Sequence edits in an 80-residue minibinder against an N-terminal domain-containing protein from Sulfurimonas sp.

The target is the N-terminal domain-containing protein from Sulfurimonas sp., and the sequence used may be one domain of it.

Target sequence: MQTQNNNTTEQRHYRKTVIELYTEAVDKVTSSRLSAQQVSASGNNFTGLNNNILANAQKELGYKSNVWFTEKQMQEQNLVQIDEDNYGVILFSTYLKDIEGTNRKEKALRFYKVFNKDALETIPL

Starting binder sequence, the first parent sequence: NPESLFDLMIDLIEKLESGEISLSELIERMAEKSGRSAEDIKDFLKYLIRINWDSDDDDIIITESEFDYYFSKFLALLRQ

The predicted pose of the binder on its target:
């Protein structure tokens, strides 16, 4: 017996662990005064709390790169996690979403995952 | 001038991002606005993210209507 089959359980367990790590990371970094600059795969600087979360993750997880990819950016560049159990890091943003049938917009909250370049590998040909 | 709990949450998250407030302060202010305990608000935030993360979507996007729907569902679960 090499493994147990926990496909649905693994996905739910992973998501609980990720949210717990997010809340702990937020609490830790709000006490930090200095954070190394982090950069998106598109070359934009992260700012504010998101930058602090990523700088702390870089230090704690031992990544040398300060470059972070969204799942969509990984797909676009044929990248996958080296470790399938890598949780990624949860970030947040707000944005304005169009309300259909009006000229009005509404605020929405977005949570998304990013992965350090050092945690990724190119899919072989 | 937040009129709803959701509007307050959005405003508080922007302040959390700038470092103006802590996560504990965000939770306490949402608890005060909603009339719920801080523990209930923490549990609701976990519920909200967990429920939406069970889908196959890469991102979790929460509008006010989805927030209100899930808050009502969460409160119903607390009654048992």
């Amino acid at each position: 017996m090499q493994t147990q089959n926990n496909n649905t359980t693994e996905q739910r367990h992973y998501r609980k662990t990720v949210i717990e790590l997010y809340t702990e990371a937020v609490d830790k970094v709000t006490s930090s005064r200095l954070s190394a600059q982090q950069v998106s795969a598109s070359g934009n600087n992260f700012t504010g709390l998101n930058n602090n979360i990523l700088a702390n993750a870089q230090k704690e997880l031992g990544y040398k790169s300060n470059v972070w990819f969204t799942e969509k950016q990984m797909q676009e560049q044929n990248l996958v996690q080296i470790d399938e159990d890598n949780y990624g890091v949860i970030l947040f943003s707000t944005y304005l979403k169009d309300i259909e049938g009006t000229n009005r917009k509404e605020k929405a909250l977005r949570f998304y995952k990013v992965f350090n370049k050092d945690a990724l590998e190119t899919i072989p040909l | 001038n937040p009129e709803s709990l959701f509007d307050l949450m959005i405003d508080l998250i922007e302040k959390l991002e700038s470092g103006e407030i802590s996560l504990s302060e965000l939770i306490e202010r949402m608890a005060e606005k909603s009339g719920r305990s801080a523990e209930d608000i923490k549990d609701f935030l976990k519920y909200l993210i967990r429920i939406n993360w069970d889908s196959d979507d890469d991102d979790i996007i929460i509008t006010e209507s989805e927030f209100d729907y899930y808050f009502s569902k969460f409160l119903a679960l607390l009654r048992q």

Every structure and every ranking described here comes from computation, and none has been tested by experiment.

The first mutant carries D58->G. Binder residue D58 sits in the loop leading into the binder's only strand, where it lies against target residue E71, an acid facing an acid. The mutant ranks better than the parent sequence and replaces it. G58 has only slight contact with E71. Elsewhere, binder F6 now also reaches target L109, L23 reaches target Y22, and the backbone of E17 hydrogen-bonds with that of target G48. The likely reason for the gain is the removal of a negative charge that sat close to another negative charge.

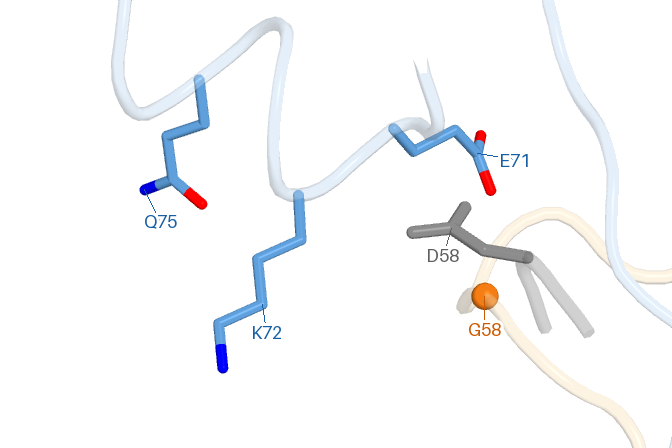
Close-up of D58->G, with the old binder side chain in gray, the new residue in orange and target residues E71, K72 and Q75 in blue. Dashes in these pictures mark polar contacts in a single prediction; only those that persist from model to model count as bonds in the text.

The next mutant combines I13->K/F67->Y. In the parent sequence, I13 lies midway along helix 1 and contacts F92, S93 and T94 of the target, while F67, on helix 4, rests against target L109. Predicted affinity decreases sharply, and the parent sequence is kept. No reliable placement of the mutant on the target is predicted, so new contacts cannot be read for either residue. A positively charged lysine is probably a poor substitute for isoleucine beside the aromatic ring of F92, but the two edits were made together and their effects cannot be separated.

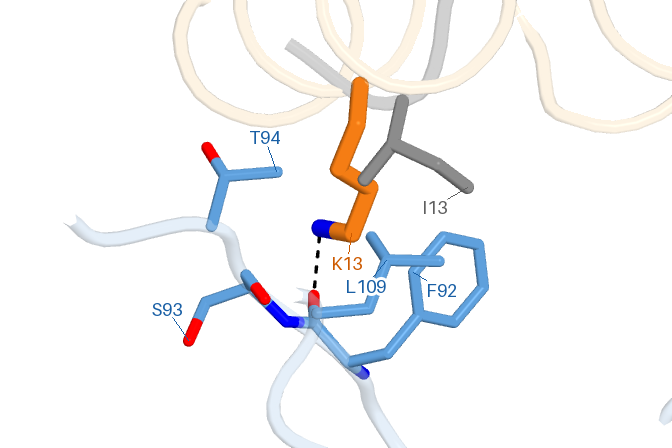
Close-up of I13->K, with target residues F92, S93, T94 and L109.

S24->R changes a residue on helix 2 of the binder. S24 has no lasting contact with the target in the parent sequence. The edit is predicted to be neutral, and the parent sequence stands. R24 finds no lasting partner either. The neighborhood does rearrange: binder K46 leaves target I19 for T23 and forms a salt bridge with target D27, I49 gains Y22, L23 loses Y22, and L45 loses I19. The simplest reading is that position 24 lies outside the working interface, so even a large, charged side chain matters little there.

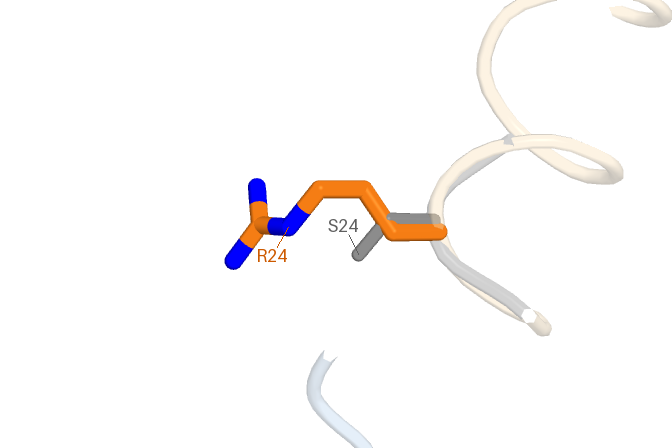
Close-up of S24->R, with the old binder laid onto the new pose and no target residue close enough to be drawn.

The mutant L23->S/L45->W alters two leucines. L23, on helix 2, contacts target Y22, and L45, on helix 3, contacts target I19. The pair is predicted to be neutral overall, leaving the parent sequence in place. S23 makes only marginal contact with target D27, whereas W45 turns to the aromatic residues F92 and F111. Binder residues F6, I10 and I13 each give up one contact, while D59 and I61 each add one. The larger nonpolar surface of tryptophan may offset what the small, polar serine gives up, though the paired test cannot confirm it.

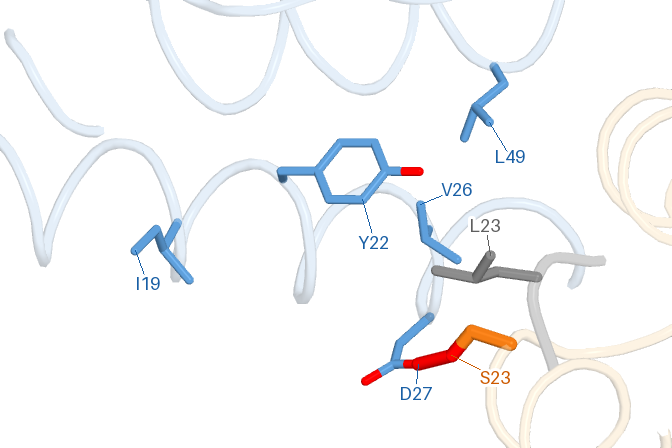
Close-up of L23->S, with target residues I19, Y22, V26, D27 and L49.

S22->D/R50->K affects the loop between helices 1 and 2 and a position on helix 3. Neither S22 nor R50 holds a lasting contact with the target in the parent sequence. This mutant ranks level with the parent sequence, which is retained. D22 now rests against target T30, while K50 remains without a partner. Nearby, L23 gains V26, W53 gains V18, and L45 loses I19. One edit keeps the positive charge and the other adds a single contact at the rim, which fits the small predicted effect.

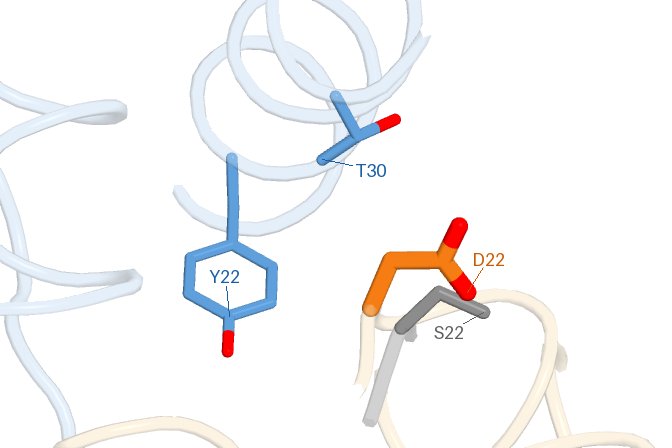
Close-up of S22->D, with target residues Y22 and T30.

F6->S acts near the start of helix 1. The phenylalanine lies on target residues A108 and L109. The edit is predicted to be deleterious, and the parent sequence is unchanged. S6 has no lasting contact with the target, and the loss spreads along the helix: M9 leaves L109, and I10 leaves both A108 and L109. Some polar contacts appear in exchange, among them a salt bridge between binder D11 and target K107 and a hydrogen bond from the E17 side chain to the backbone of target T94. They do not seem to make up for the nonpolar surface lost with the aromatic ring.

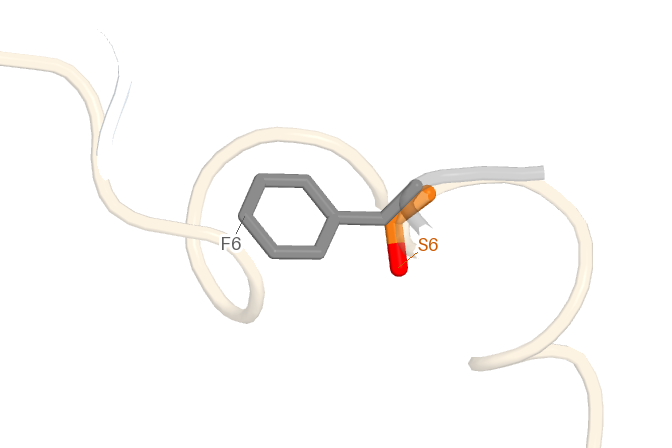
Close-up of F6->S, with the old binder laid onto the new pose and no target residue close enough to be drawn.

L45->S returns to helix 3, this time as a single edit. L45 touches target I19 in the parent sequence. Predicted affinity is essentially unchanged, so the parent sequence remains the reference. S45 comes only marginally near Y22 and V26, and the binder as a whole settles in a shifted position. In that position K46 contacts T23, I49 contacts Y22 and W53 contacts V18, while F6 loses L109, L23 loses Y22 and the backbone hydrogen bond between E17 and G48 is gone. The new contacts may balance the lost ones, which would make L45 a replaceable nonpolar residue.

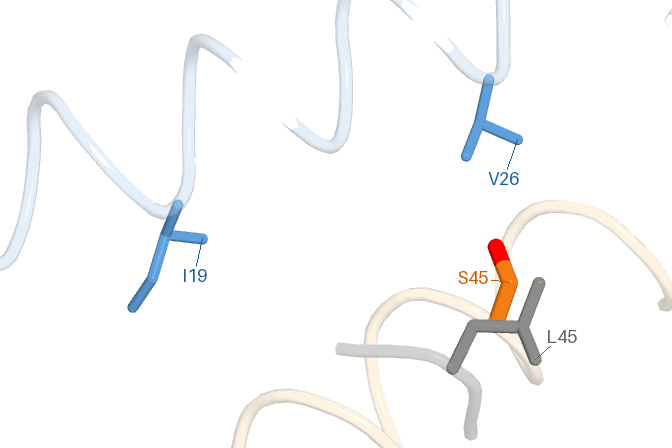
Close-up of L45->S, with target residues I19 and V26.

I62->E falls on the binder's strand. I62 pairs with target L109 through a backbone-to-backbone hydrogen bond, and its side chain lies on target F111. The mutant ranks far worse than the parent sequence, which is kept. The predicted placement is too uncertain for the contacts of E62 to be described. A likely cause is that glutamate brings a negative charge to a spot where isoleucine had set a nonpolar side chain against an aromatic one.

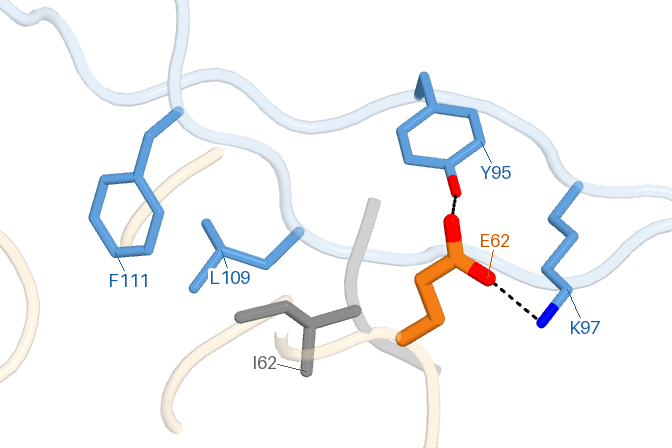
Close-up of I62->E, with target residues Y95, K97, L109 and F111.

S24->T revisits helix 2 with a small change, adding one methyl group to a residue that has no lasting contact with the target. The edit is predicted to be neutral, and the parent sequence carries on. T24 also stays clear of the target. Two contacts on helix 3 disappear, I49 with I90 and N52 with F111, without visible cost. As with arginine at this position, the side chain appears to be too far from the target to matter.

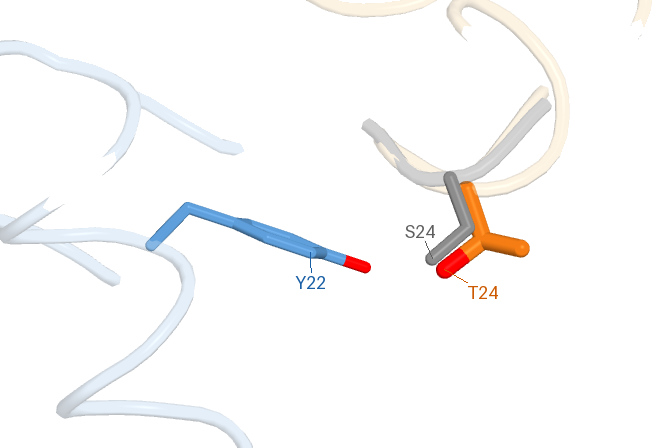
Close-up of S24->T, with target residue Y22.

The mutant I13->T/I61->L pairs a helix 1 edit with a strand edit. I13 contacts F92, S93 and T94 of the target, and I61 contacts Y95 and R110. Predicted affinity increases, and this mutant becomes the parent sequence. T13 keeps all three contacts and adds L109, while L61 holds the same two partners as before. On helix 1, the side chains of E14 and E17 form new hydrogen bonds to T94 and S93, although three helix 3 contacts with F111 and I90 are lost. Threonine is smaller and more polar than isoleucine, which may suit a site shared by S93, T94 and nonpolar neighbors. Which of the two edits brings the gain is not resolved.

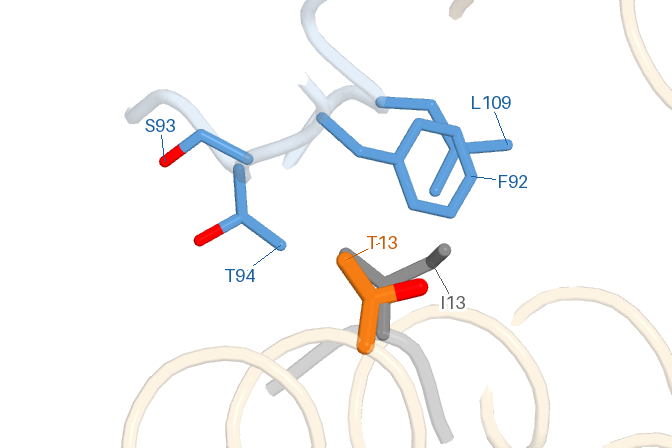
Close-up of I13->T, with target residues F92, S93, T94 and L109.

L16->I exchanges one nonpolar residue for another of equal size near the end of helix 1. L16 rests on target L49 and also shares a backbone-to-backbone hydrogen bond with it. The edit is predicted to be deleterious, and the parent sequence does not change. I16 still lies on L49, but the backbone hydrogen bond is no longer seen. E14 also loses its hydrogen bond to T94, while K46 gains T23 and a salt bridge with D27. Since size and polarity are almost unchanged, the missing backbone bond is the more plausible explanation.

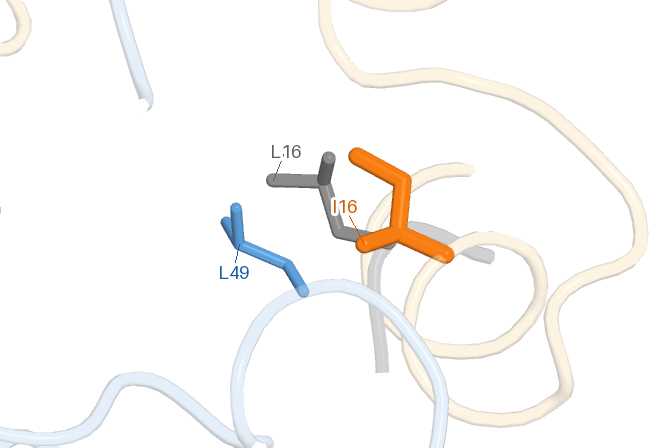
Close-up of L16->I, with target residue L49.

E17->N/I62->V joins a helix 1 position to a strand position. E17 uses its backbone to hydrogen-bond with T47 and G48 of the target, and its side chain bonds to and lies against S93. I62 has its backbone bond to L109 and its side chain on F111. The mutant is predicted to be neutral, and the parent sequence is retained. N17 keeps both backbone bonds, and its side chain now hydrogen-bonds to the backbone of F92 instead of to S93. V62 reproduces both contacts of I62. Each new residue resembles the old one in character, polar for polar and nonpolar for nonpolar, which probably explains the even result.

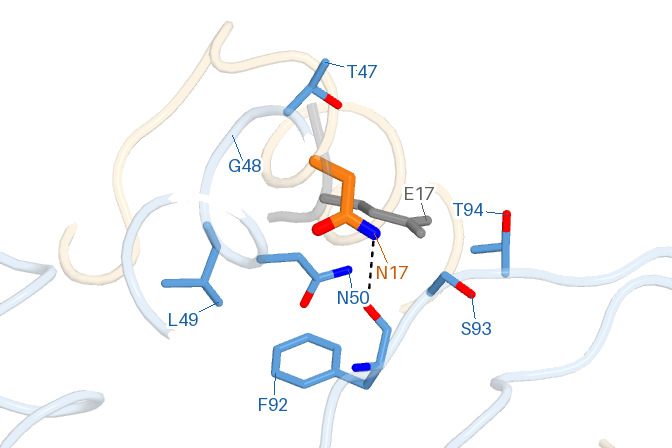
Close-up of E17->N, with target residues T47, G48, L49, N50, F92, S93 and T94.

L16->F places an aromatic ring at the position just tested with isoleucine. L16 again starts with its side chain on target L49 and its backbone bonded to the same residue. Predicted affinity drops by a large margin, and the parent sequence stays. F16 touches G48 and L49, but its backbone bond to L49 is absent. Its neighbors suffer too: E17 loses its bonds to G48 and S93, and E14 loses T94. The ring is probably too bulky for this place, so that fitting it disturbs the polar contacts around it.

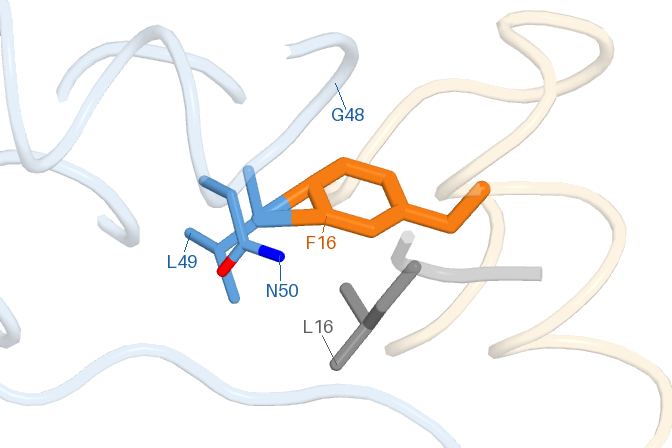
Close-up of L16->F, with target residues G48, L49 and N50.

F6->Y/L23->K changes helix 1 and helix 2 together. F6 lies on K107 and L109 of the target, and L23 lies on Y22. The mutant ranks far worse, and the parent sequence is kept. Y6 stays on L109 and its side chain adds a hydrogen bond to the backbone of that residue, but it no longer contacts K107. K23 moves from Y22 to V26. A charged lysine next to nonpolar V26 is one plausible burden. The pairing leaves open how much either edit contributes, and the contacts alone would not suggest so large a loss.

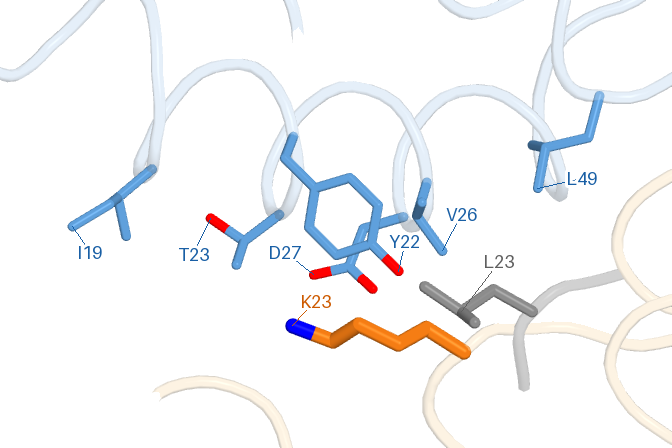
Close-up of L23->K, with target residues I19, Y22, T23, V26, D27 and L49.

I10->M/N52->I introduces a nonpolar residue at each of two sites. I10, on helix 1, already contacts T94, K107, A108 and L109 of the target, while N52, near the end of helix 3, has no lasting contact. The mutant is predicted to be beneficial and is the new parent sequence. M10 keeps the same four partners, and I52 now lies on I90 and F111. In addition, D7 forms a salt bridge with K107, taking over from E14, and G58 gains a backbone-to-backbone hydrogen bond with K113. The fresh nonpolar contact at I52 offers a reasonable explanation, but methionine was introduced at the same time and may contribute.

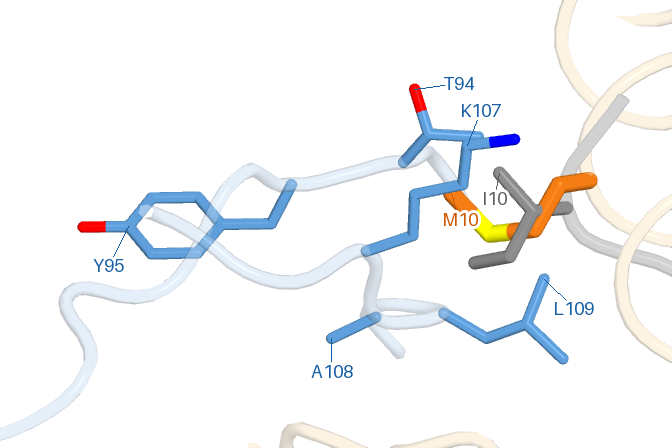
Close-up of I10->M, with target residues T94, Y95, K107, A108 and L109.

L16->A/I62->V trims two nonpolar side chains. In the current parent sequence L16 lies on both L49 and F92 and keeps its backbone bond to L49, while I62 has its usual bond to L109 and contact with F111. The outcome is level with the parent sequence, which is not replaced. A16 gives up F92 but retains L49 and, notably, the backbone bond. V62 matches I62 in both contacts. The preserved backbone bonds may be why so little is lost, even with less nonpolar surface at position 16.

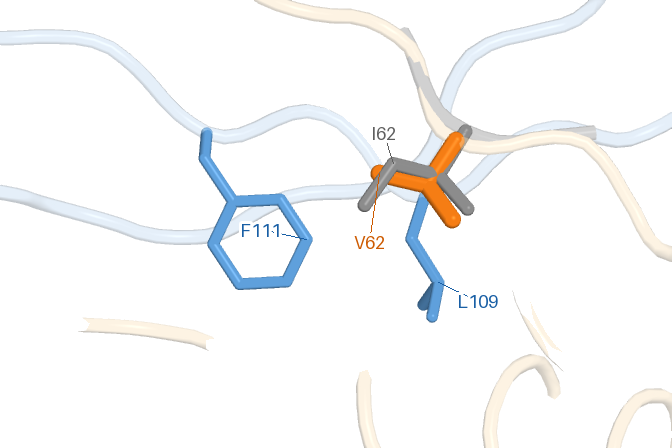
Close-up of I62->V, with target residues L109 and F111.

W53->D exchanges a large aromatic residue at the end of helix 3 for a small acidic one. W53 spreads over R15, V18, Y87, G88 and I90 of the target. The edit is nevertheless predicted to be neutral, and the parent sequence is unchanged. D53 keeps contact with V18 and I90, and its backbone hydrogen-bonds to K113, but R15, Y87 and G88 are no longer touched. The contacts do not fully explain why so broad a surface can be given up at no predicted cost. This part of the interface may simply contribute less than its size suggests.

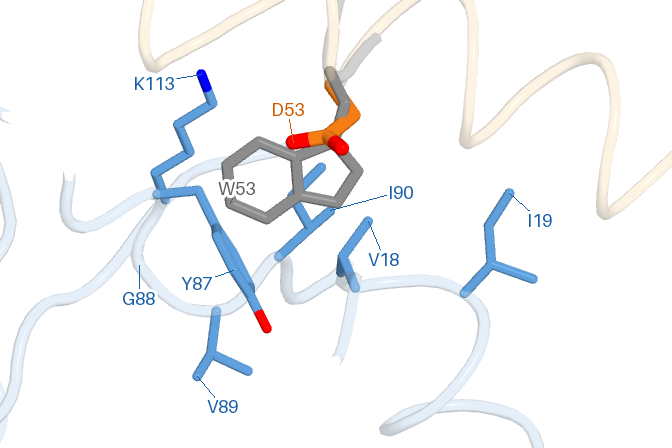
Close-up of W53->D, with target residues V18, I19, Y87, G88, V89, I90 and K113.

L16->W tests the largest aromatic side chain at position 16 of helix 1. L16 begins with L49 and F92 under its side chain and the backbone bond to L49. The mutant ranks worse than the parent sequence, which remains in use. W16 reaches L49, F92 and also I53, so it touches more of the target than leucine does. Yet its own backbone bond to L49 is lost, E17 no longer bonds to T47 or S93, and the salt bridge between D7 and K107 disappears. Extra aromatic surface seems not to repay the displaced polar contacts.

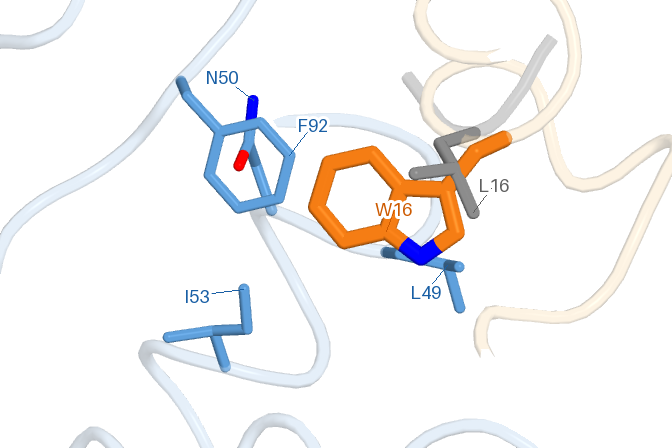
Close-up of L16->W, with target residues L49, N50, I53 and F92.

L16->Y/E17->Q changes two adjacent residues on helix 1. L16 has the same contacts as before, with L49 and F92. E17 bonds through its backbone to T47 and G48, and its side chain bonds to and rests on S93. Predicted affinity decreases strongly, and the parent sequence is retained. Y16 still lies on L49 and F92 but lacks the backbone bond to L49. Q17 keeps G48 and the contact with S93, and its side chain hydrogen-bonds to the backbone of T94, while the bond to T47 is lost, as is the salt bridge from D7 to K107. The bulk of tyrosine is a likely contributor, as with the other aromatics here, though the share due to glutamine is unknown.

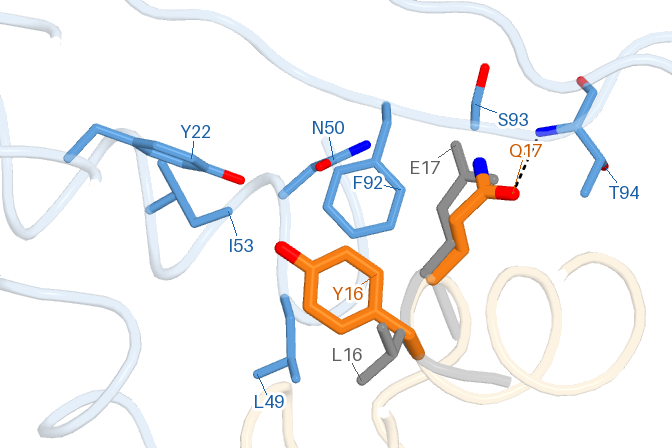
Close-up of E17->Q and L16->Y, with target residues Y22, L49, N50, I53, F92, S93 and T94.

The best-ranked sequence overall combines D58->G, I13->T/I61->L and I10->M/N52->I, and it ranks far better than the starting binder by prediction.

Final binder sequence: NPESLFDLMMDLTEKLESGEISLSELIERMAEKSGRSAEDIKDFLKYLIRIIWDSDDGDILITESEFDYYFSKFLALLRQ

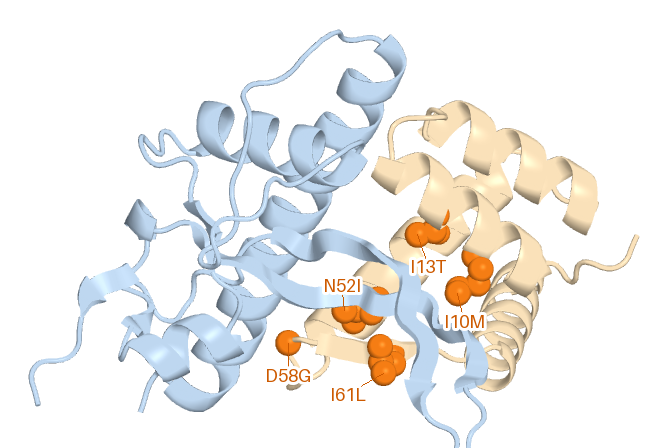
The whole final complex, with the target in pale blue, the binder in pale orange and the side chains that differ from the start as orange spheres.

Taken together, the predictions favor a binder that lays helix 1 and one strand across the target's nonpolar residues F92, L109 and F111. On helix 1, position 6 favors a large nonpolar side chain, since serine there is predicted to be costly; tyrosine remains unresolved because it was tested only alongside a lysine at 23. Position 10 accepts isoleucine or methionine. Position 13 does well with threonine, at least together with leucine at 61, and lysine there appeared only in a mutant that fared badly.

Position 16 favors leucine. Alanine is tolerated when paired with valine at 62, whereas isoleucine, phenylalanine and tryptophan all rank worse, as does tyrosine paired with glutamine at 17. The replacements that rank worse all lose the backbone bond to target L49, and alanine keeps it, so that bond looks worth protecting. Position 17 favors a polar residue, with glutamate or asparagine the safer choices.

On the strand, position 62 needs a nonpolar side chain: isoleucine or valine, not glutamate. Next to it, D59 forms a salt bridge with target R110, and on helix 1 D7 does the same with K107, so acids seem well placed near these basic residues, although neither was varied. Near target E71 the reverse holds, and an acid at 58 is best avoided. On helix 3, isoleucine at 52 is a promising nonpolar contact for I90 and F111, with the caution that it arrived together with methionine at 10. Positions 24, 45 and 53 tolerate the single changes tried, which leaves them freer for other design needs.